Q: The target is a Trp operon repressor homolog from Vibrionaceae: MSGSAKYSDWSQVMALIANAAEQDKHQSLLTMLMTPDEREALIARVNICHELLQGELSQRQISQLLGVGIATITRGSNELKSHSHDEKEWLMELLQQSAKSVQDEEKE

The starting design is a 91-residue minibinder: PSLRDELRSIVANAPPFDAFVLRHGPGSPATRRLRRARQRALRALAAAIEAAPDDPEAEGRIDDAITDLDSSVTDDQINQLWDVLERRLSQ

This is the structural model for those sequences.
């Protein structure tokens, strides 16, 4: 927030992450920057988005499936609604592909 | 009291809504839009809850209506809105 901080904008943080990803160091970077609780919250948000974008379950059903409070599901639904159809479609395809890869690796 | 009145009562004292009004002004276009959106969502929610026993698509409309209220209510208020649905379905 302060104008005196070296990293004051979301875009600057994204550039930092992109640079780390070019070096295959994005996991190390994010693990160093986030607390365990913050990482768990992000993992939960990814699963919530995955279920919401699939469109097969109600919010109550997602809450039961994931063991997450229903207000958290509702807030996730509202955040997704603030994005364009194209952005949501891109995320849905990304998560579907990534979920398939995870299942295949667990089989091994 | 009517279902709509019950739902309105649940969200009547909403700090996130009050903060929005303070930031934008009580008579601003943004505040008027949010008030109208809240009213529409409450009407839709009441109608969807009343339809839920007989209409298989009512739960989707409940999801949408509560989601539309999200930015102007607390987590406890969201939970209370969902509790109304559970109570009505158990009748």
């Amino acid at each position: 927030m302060s104008g005196s901080a070296k990293y004051s904008d979301w875009s600057q943080v994204m550039a930092l992450i992109a640079n780390a990803a070019e070096q295959d160091k994005h996991q190390s970077l994010l693990t160093m920057l986030m607390t365990p609780d913050e990482r768990e919250a992000l993992i939960a948000r990814v699963n919530i988005c995955h279920e919401l974008l699939q469109g097969e379950l109600s919010q109550r059903q997602i809450s039961q499936l994931l063991g997450v409070g229903i207000a958290t599901i509702t807030r996730g639904s509202n955040e997704l609604k603030s994005h364009s159809h194209d952005e949501k479609e891109w995320l849905m395809e990304l998560l579907q592909q990534s979920a398939k890869s995870v299942q295949d690796e667990e089989k091994e | 009291p009517s279902l709509r009145d019950e739902l309105r009562s649940i969200v009547a004292n909403a700090p996130p809504f009050d903060a929005f009004v303070l930031r934008h002004g009580p008579g601003s276009p943004a505040t008027r839009r949010l008030r109208r959106a809240r009213q529409r969502a409450l009407r839709a929610l009441a109608a969807a809850i009343e339809a839920a026993p007989d209409d298989p698509e009512a739960e989707g409309r409940i999801d949408d209506a509560i989601t539309d209220l999200d930015s102007s209510v607390t987590d406890d208020q969201i939970n209370q809105l969902w509790d109304v649905l559970e109570r009505r379905l158990s009748q």

Where do they meet?

A: The binder's fourth and fifth helices, with the loop between them, lie against a mostly helical patch of the target. It offers positively charged R60, R75 and K81, polar S58, Q59, T74, S77 and N78, and nonpolar I70 and A71. All structures and binding changes here are computed and scored, not measured in a lab.

Q: Each mutant builds on the running best, initially the starting design. What does the binder mutation D75Y do?

A: D75, on helix 5, rests against target A71 and R75 and forms a salt bridge with the arginine. The mutant ranks far worse. It has no reliable predicted placement, plausibly because tyrosine removes the negative charge that pairs with R75.

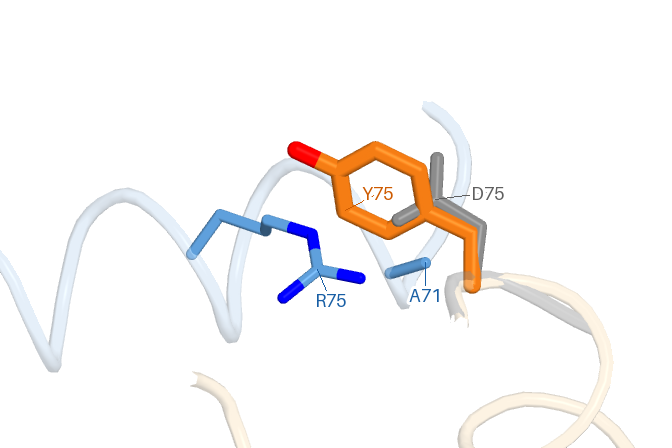
D75Y is overlaid on the earlier pose near target A71 and R75, with the old side chain gray, the new one orange and target residues blue. Throughout, dashed lines are the polar contacts of just the one model drawn; the text follows the consensus of the predictions, so the two can differ.

Q: What about D63N+W82T?

A: D63, on helix 4, touches target Q59 and hydrogen-bonds to its backbone. W82, on helix 5, lies against target Q59, R60 and I70 and hydrogen-bonds to T74. The pair is far inferior by the score, and its docking is uncertain. Threonine probably cannot cover the ring's footprint, but either mutation could be responsible.

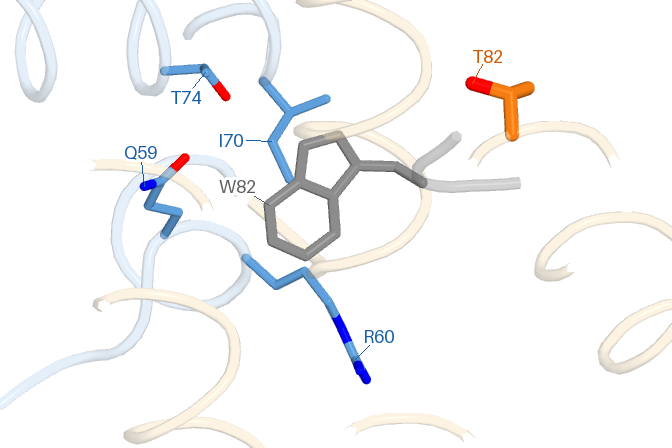
W82T is overlaid on the earlier pose beside target Q59, R60, I70 and T74.

Q: And D63Q alone?

A: This replaces the aspartate holding target Q59 with a longer, neutral side chain. It ranks worse. Glutamine keeps both Q59 contacts, but binder T67 loses its hydrogen bonds to target Q59 and S77, and binder E59 stops packing against target S58. The extra length may shift helix 4.

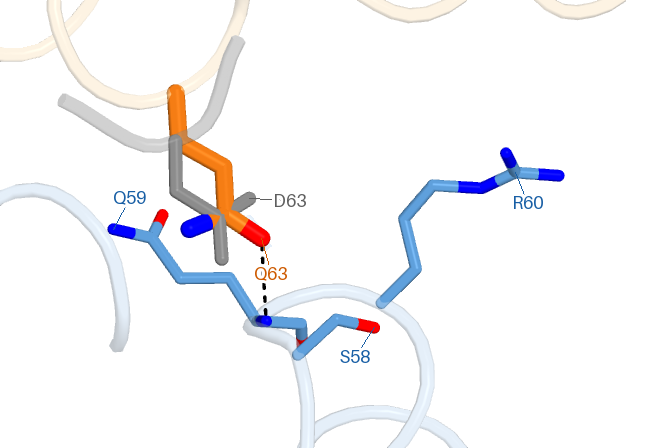
D63Q is shown with target S58, Q59 and R60.

Q: How does W82I fare?

A: Isoleucine replaces the ring spanning target Q59, R60, I70 and T74. The mutant ranks far worse, with no dependable pose. Being hydrophobic is apparently insufficient here: tryptophan's breadth, its hydrogen bond, or both seem to matter.

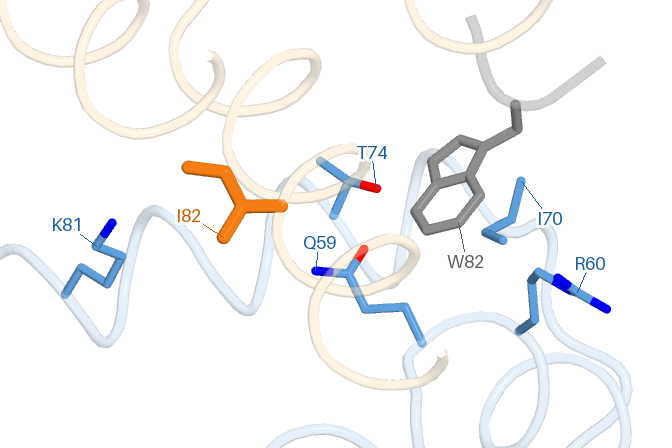
W82I is superimposed on the earlier pose among target Q59, R60, I70, T74 and K81.

Q: What happens with D70W?

A: Binder D70, on helix 4, contacts target R75 and N78, with a salt bridge and a backbone hydrogen bond to the first and a hydrogen bond to the second. This mutant is inferior by the score. Its placement is unresolved, and the large ring may fit poorly among these polar neighbours.

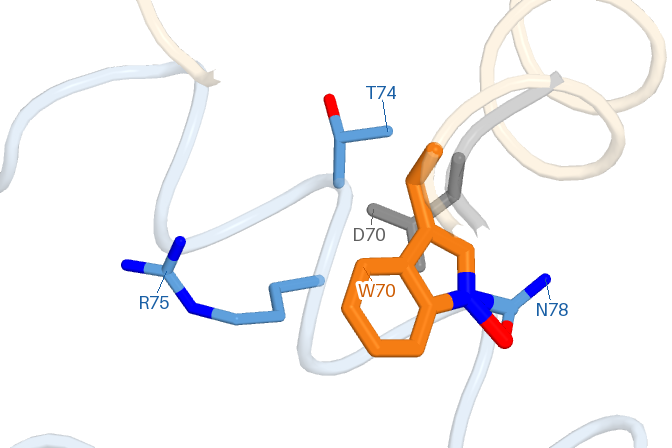
D70W appears beside target T74, R75 and N78.

Q: And D75I?

A: The aspartate next to target A71 and R75 becomes a branched hydrocarbon. The result ranks far worse and cannot be placed with confidence. Two differently shaped neutral residues now fare alike, which points to the lost salt bridge.

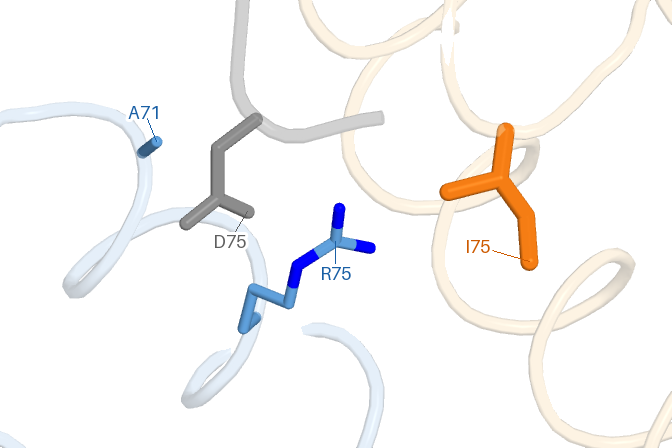
D75I is laid onto the earlier pose next to target A71 and R75.

Q: What does I66V+V73A do?

A: I66, on helix 4, only grazes target T74, while V73, in the loop, hydrogen-bonds through its backbone to target R75. By the score, the mutant is far inferior. No clear pose emerges, and the contacts do not explain so large a drop. Trimming both side chains might loosen the binder's own packing.

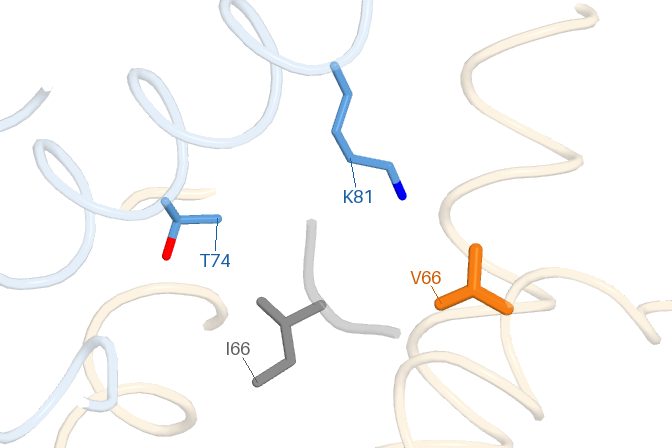
I66V is overlaid on the earlier pose near target T74 and K81.

Q: What about L85V?

A: L85, on helix 5, leans on target R60. The mutant ranks better and becomes the running best. Valine only brushes R60, so added contact is not the explanation. A shorter side chain may leave the arginine more room.

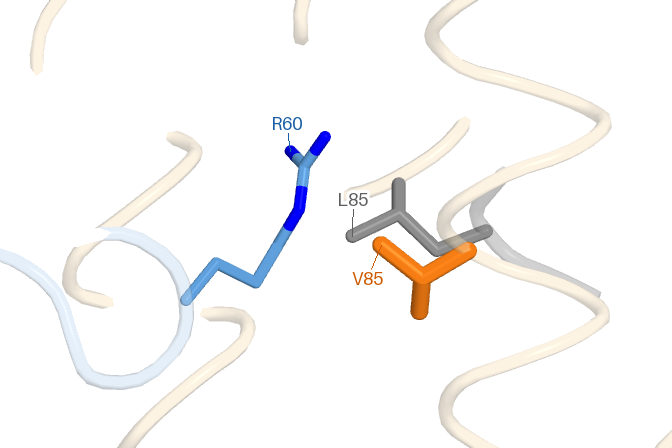
L85V is shown beside target R60.

Q: With V85 carried forward, how does I78V+E86D do?

A: Both sit on helix 5, where I78 touches target A71, T74 and R75, and E86 forms a salt bridge with target R60. The pair is superior by the score and joins the running best. V78 keeps the A71 and T74 contacts, and D86 keeps the bridge. Binder S71 gains a hydrogen bond to target N78, while binder D70 lets go of target R75. Shorter side chains may let the helices settle differently, though neither mutation can be credited alone.

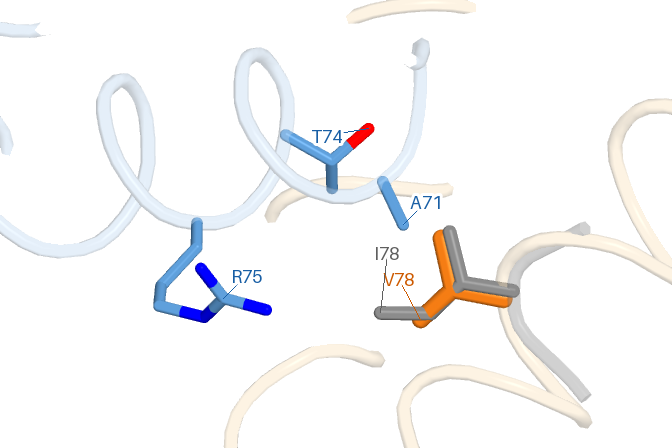
I78V is shown with target A71, T74 and R75.

Q: What does D70A do on that background?

A: Binder D70 now lies against target T74 and N78, hydrogen-bonding to the latter. The mutant ranks about level and is not kept. Alanine still touches N78. Backbone hydrogen bonds form from binder A70 and V73 to target R75 and from binder T67 to target N78, while binder S71 loses its bond. These exchanges may cancel out.

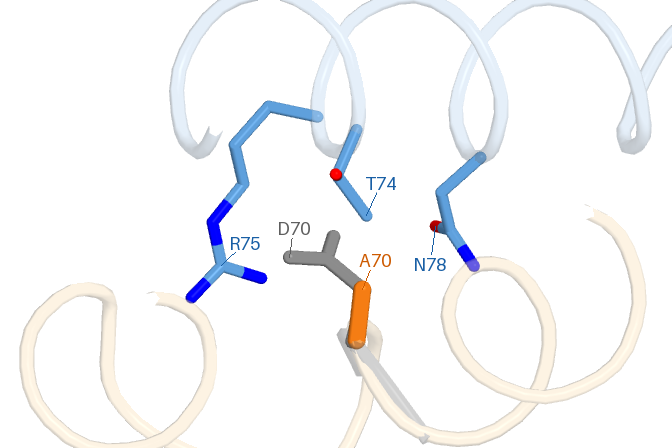
D70A appears with target T74, R75 and N78.

Q: And D63V+D75L?

A: D63 touches target S58 and Q59, bonding to the Q59 backbone, and D75 touches target A71 and pairs with R75. The mutant ranks far worse, without a trustworthy pose. Hydrocarbon side chains can make neither polar link, which fits the earlier results at both positions.

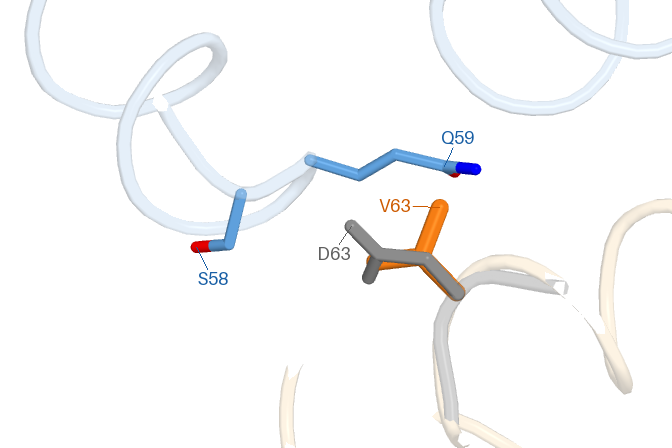
D63V is superimposed on the earlier pose beside target S58 and Q59.

Q: How about D63T+N79V?

A: D63 holds target S58 and Q59 as before, while N79, on helix 5, scarcely reaches target I70 and A71. This combination is far inferior by the score, and its position on the target is uncertain. Threonine may miss the backbone bond, but the two effects cannot be separated.

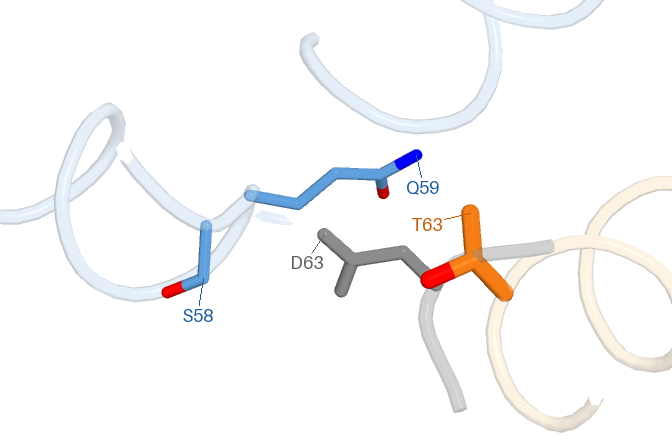
D63T is drawn with target S58 and Q59.

Q: What comes of V78M+V84L?

A: On helix 5, V78 sits against target A71 and T74, and V84 has no consistent contact with the target. The ranking is essentially unchanged, so the running best stands. Methionine keeps both contacts, L84 stays off the interface, and binder D70 regains packing against target R75. Binder position 78 seems to tolerate different nonpolar shapes.

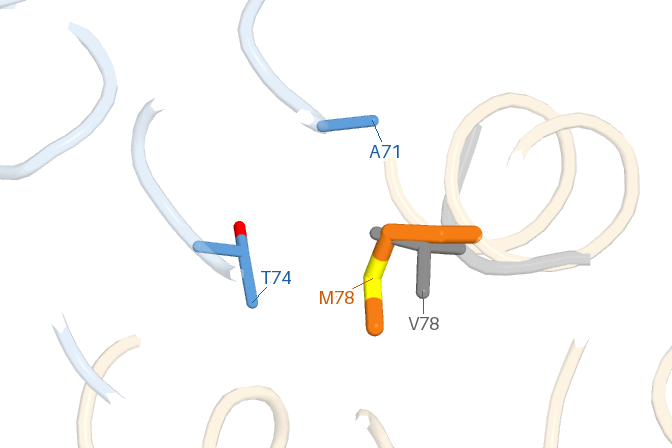
V78M is shown beside target A71 and T74.

Q: And T67N?

A: T67, on helix 4, hydrogen-bonds to target Q59 and S77 and nestles against S77 and N78. The mutant ranks far worse. Asparagine keeps both hydrogen bonds but loses the packing. Binder D63 also leaves target S58, and binder S71 loses its bond to target N78, although binder D70 and V73 gain links to target R75. Threonine's close fit probably matters beyond its hydrogen bonding.

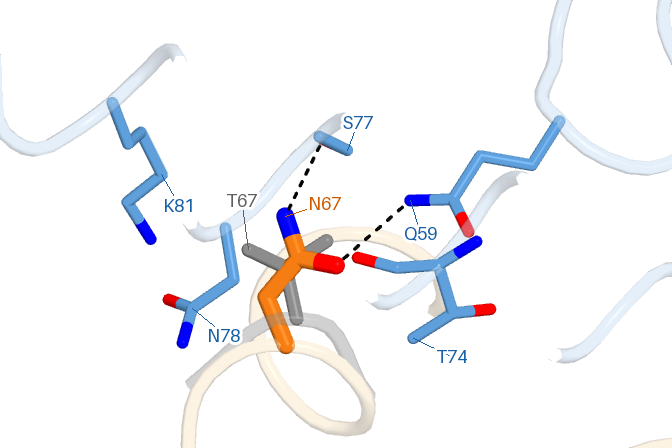
T67N appears among target Q59, T74, S77, N78 and K81.

Q: What does T67E+D70Y do?

A: T67 engages target Q59, S77 and N78, and binder D70, a helical turn away, engages target T74 and N78. The score marks this mutant as far inferior, and no convincing pose is predicted. Both replacements are larger and may crowd the target's helix.

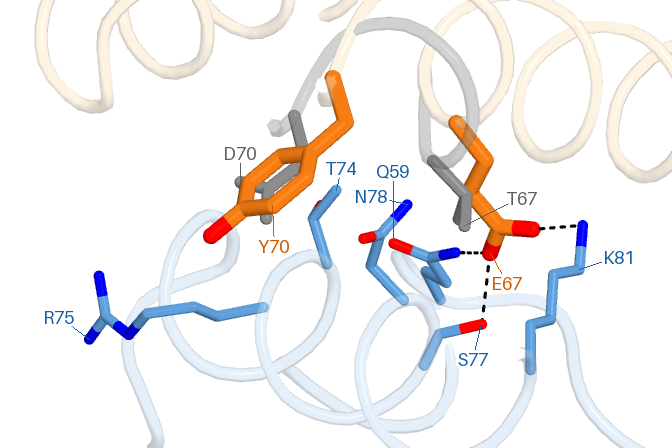
T67E+D70Y is shown with target Q59, T74, R75, S77, N78 and K81.

Q: And E57S+D70A?

A: E57, on helix 4, makes no lasting target contact, while D70 touches target T74 and N78. The mutant ranks about the same and is not carried forward. S57 stays clear of the target, and the contacts shift just as with D70A alone, suggesting that binder position 57 contributes little.

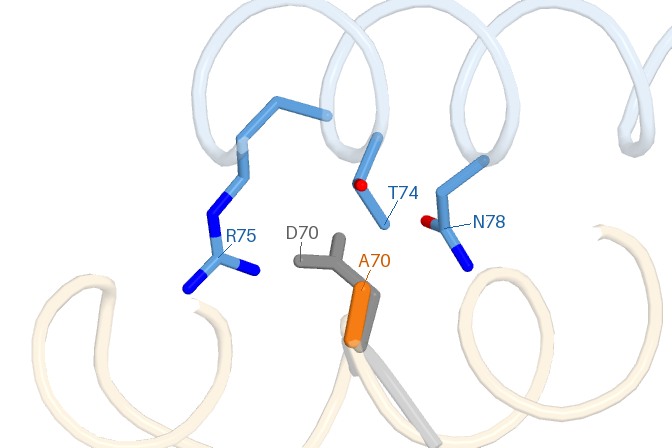
D70A is drawn beside target T74, R75 and N78.

Q: Which design is best overall?

A: It is L85V+I78V+E86D, which ranks far better than the start and has a confidently predicted interface: PSLRDELRSIVANAPPFDAFVLRHGPGSPATRRLRRARQRALRALAAAIEAAPDDPEAEGRIDDAITDLDSSVTDDQVNQLWDVVDRRLSQ

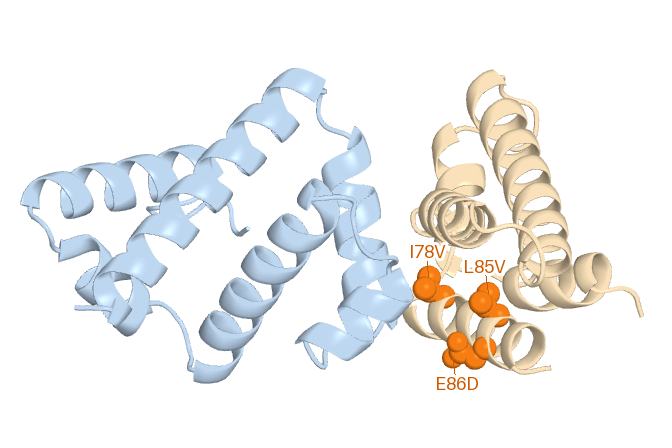
The whole final complex has the target in pale blue and the binder in pale orange, with side chains that differ from the start as orange spheres.

Q: So what does this target want from a binder?

A: The predictions favor four binder residues in particular: a broad tryptophan at 82 across target Q59, R60, I70 and T74, an aspartate at 75 facing target R75, a compact threonine at 67 against target Q59, S77 and N78, and a short aspartate at 63 by the target's Q59 backbone.

Around them, the modelled interface matches charges, with binder E59 and D86 meeting target R60 and binder D68 meeting target K81, although no mutant removes those charges. The predictions also prefer valine to leucine at binder position 85, and V78 with D86 as a pair. Binder position 78 accepts several nonpolar residues, and 70 accepts aspartate or alanine.

They disfavor neutral hydrophobic or aromatic replacements at 75, smaller residues at 82, a bulky ring at 70, longer side chains at 63 or 67, and trimming binder I66 and V73 together.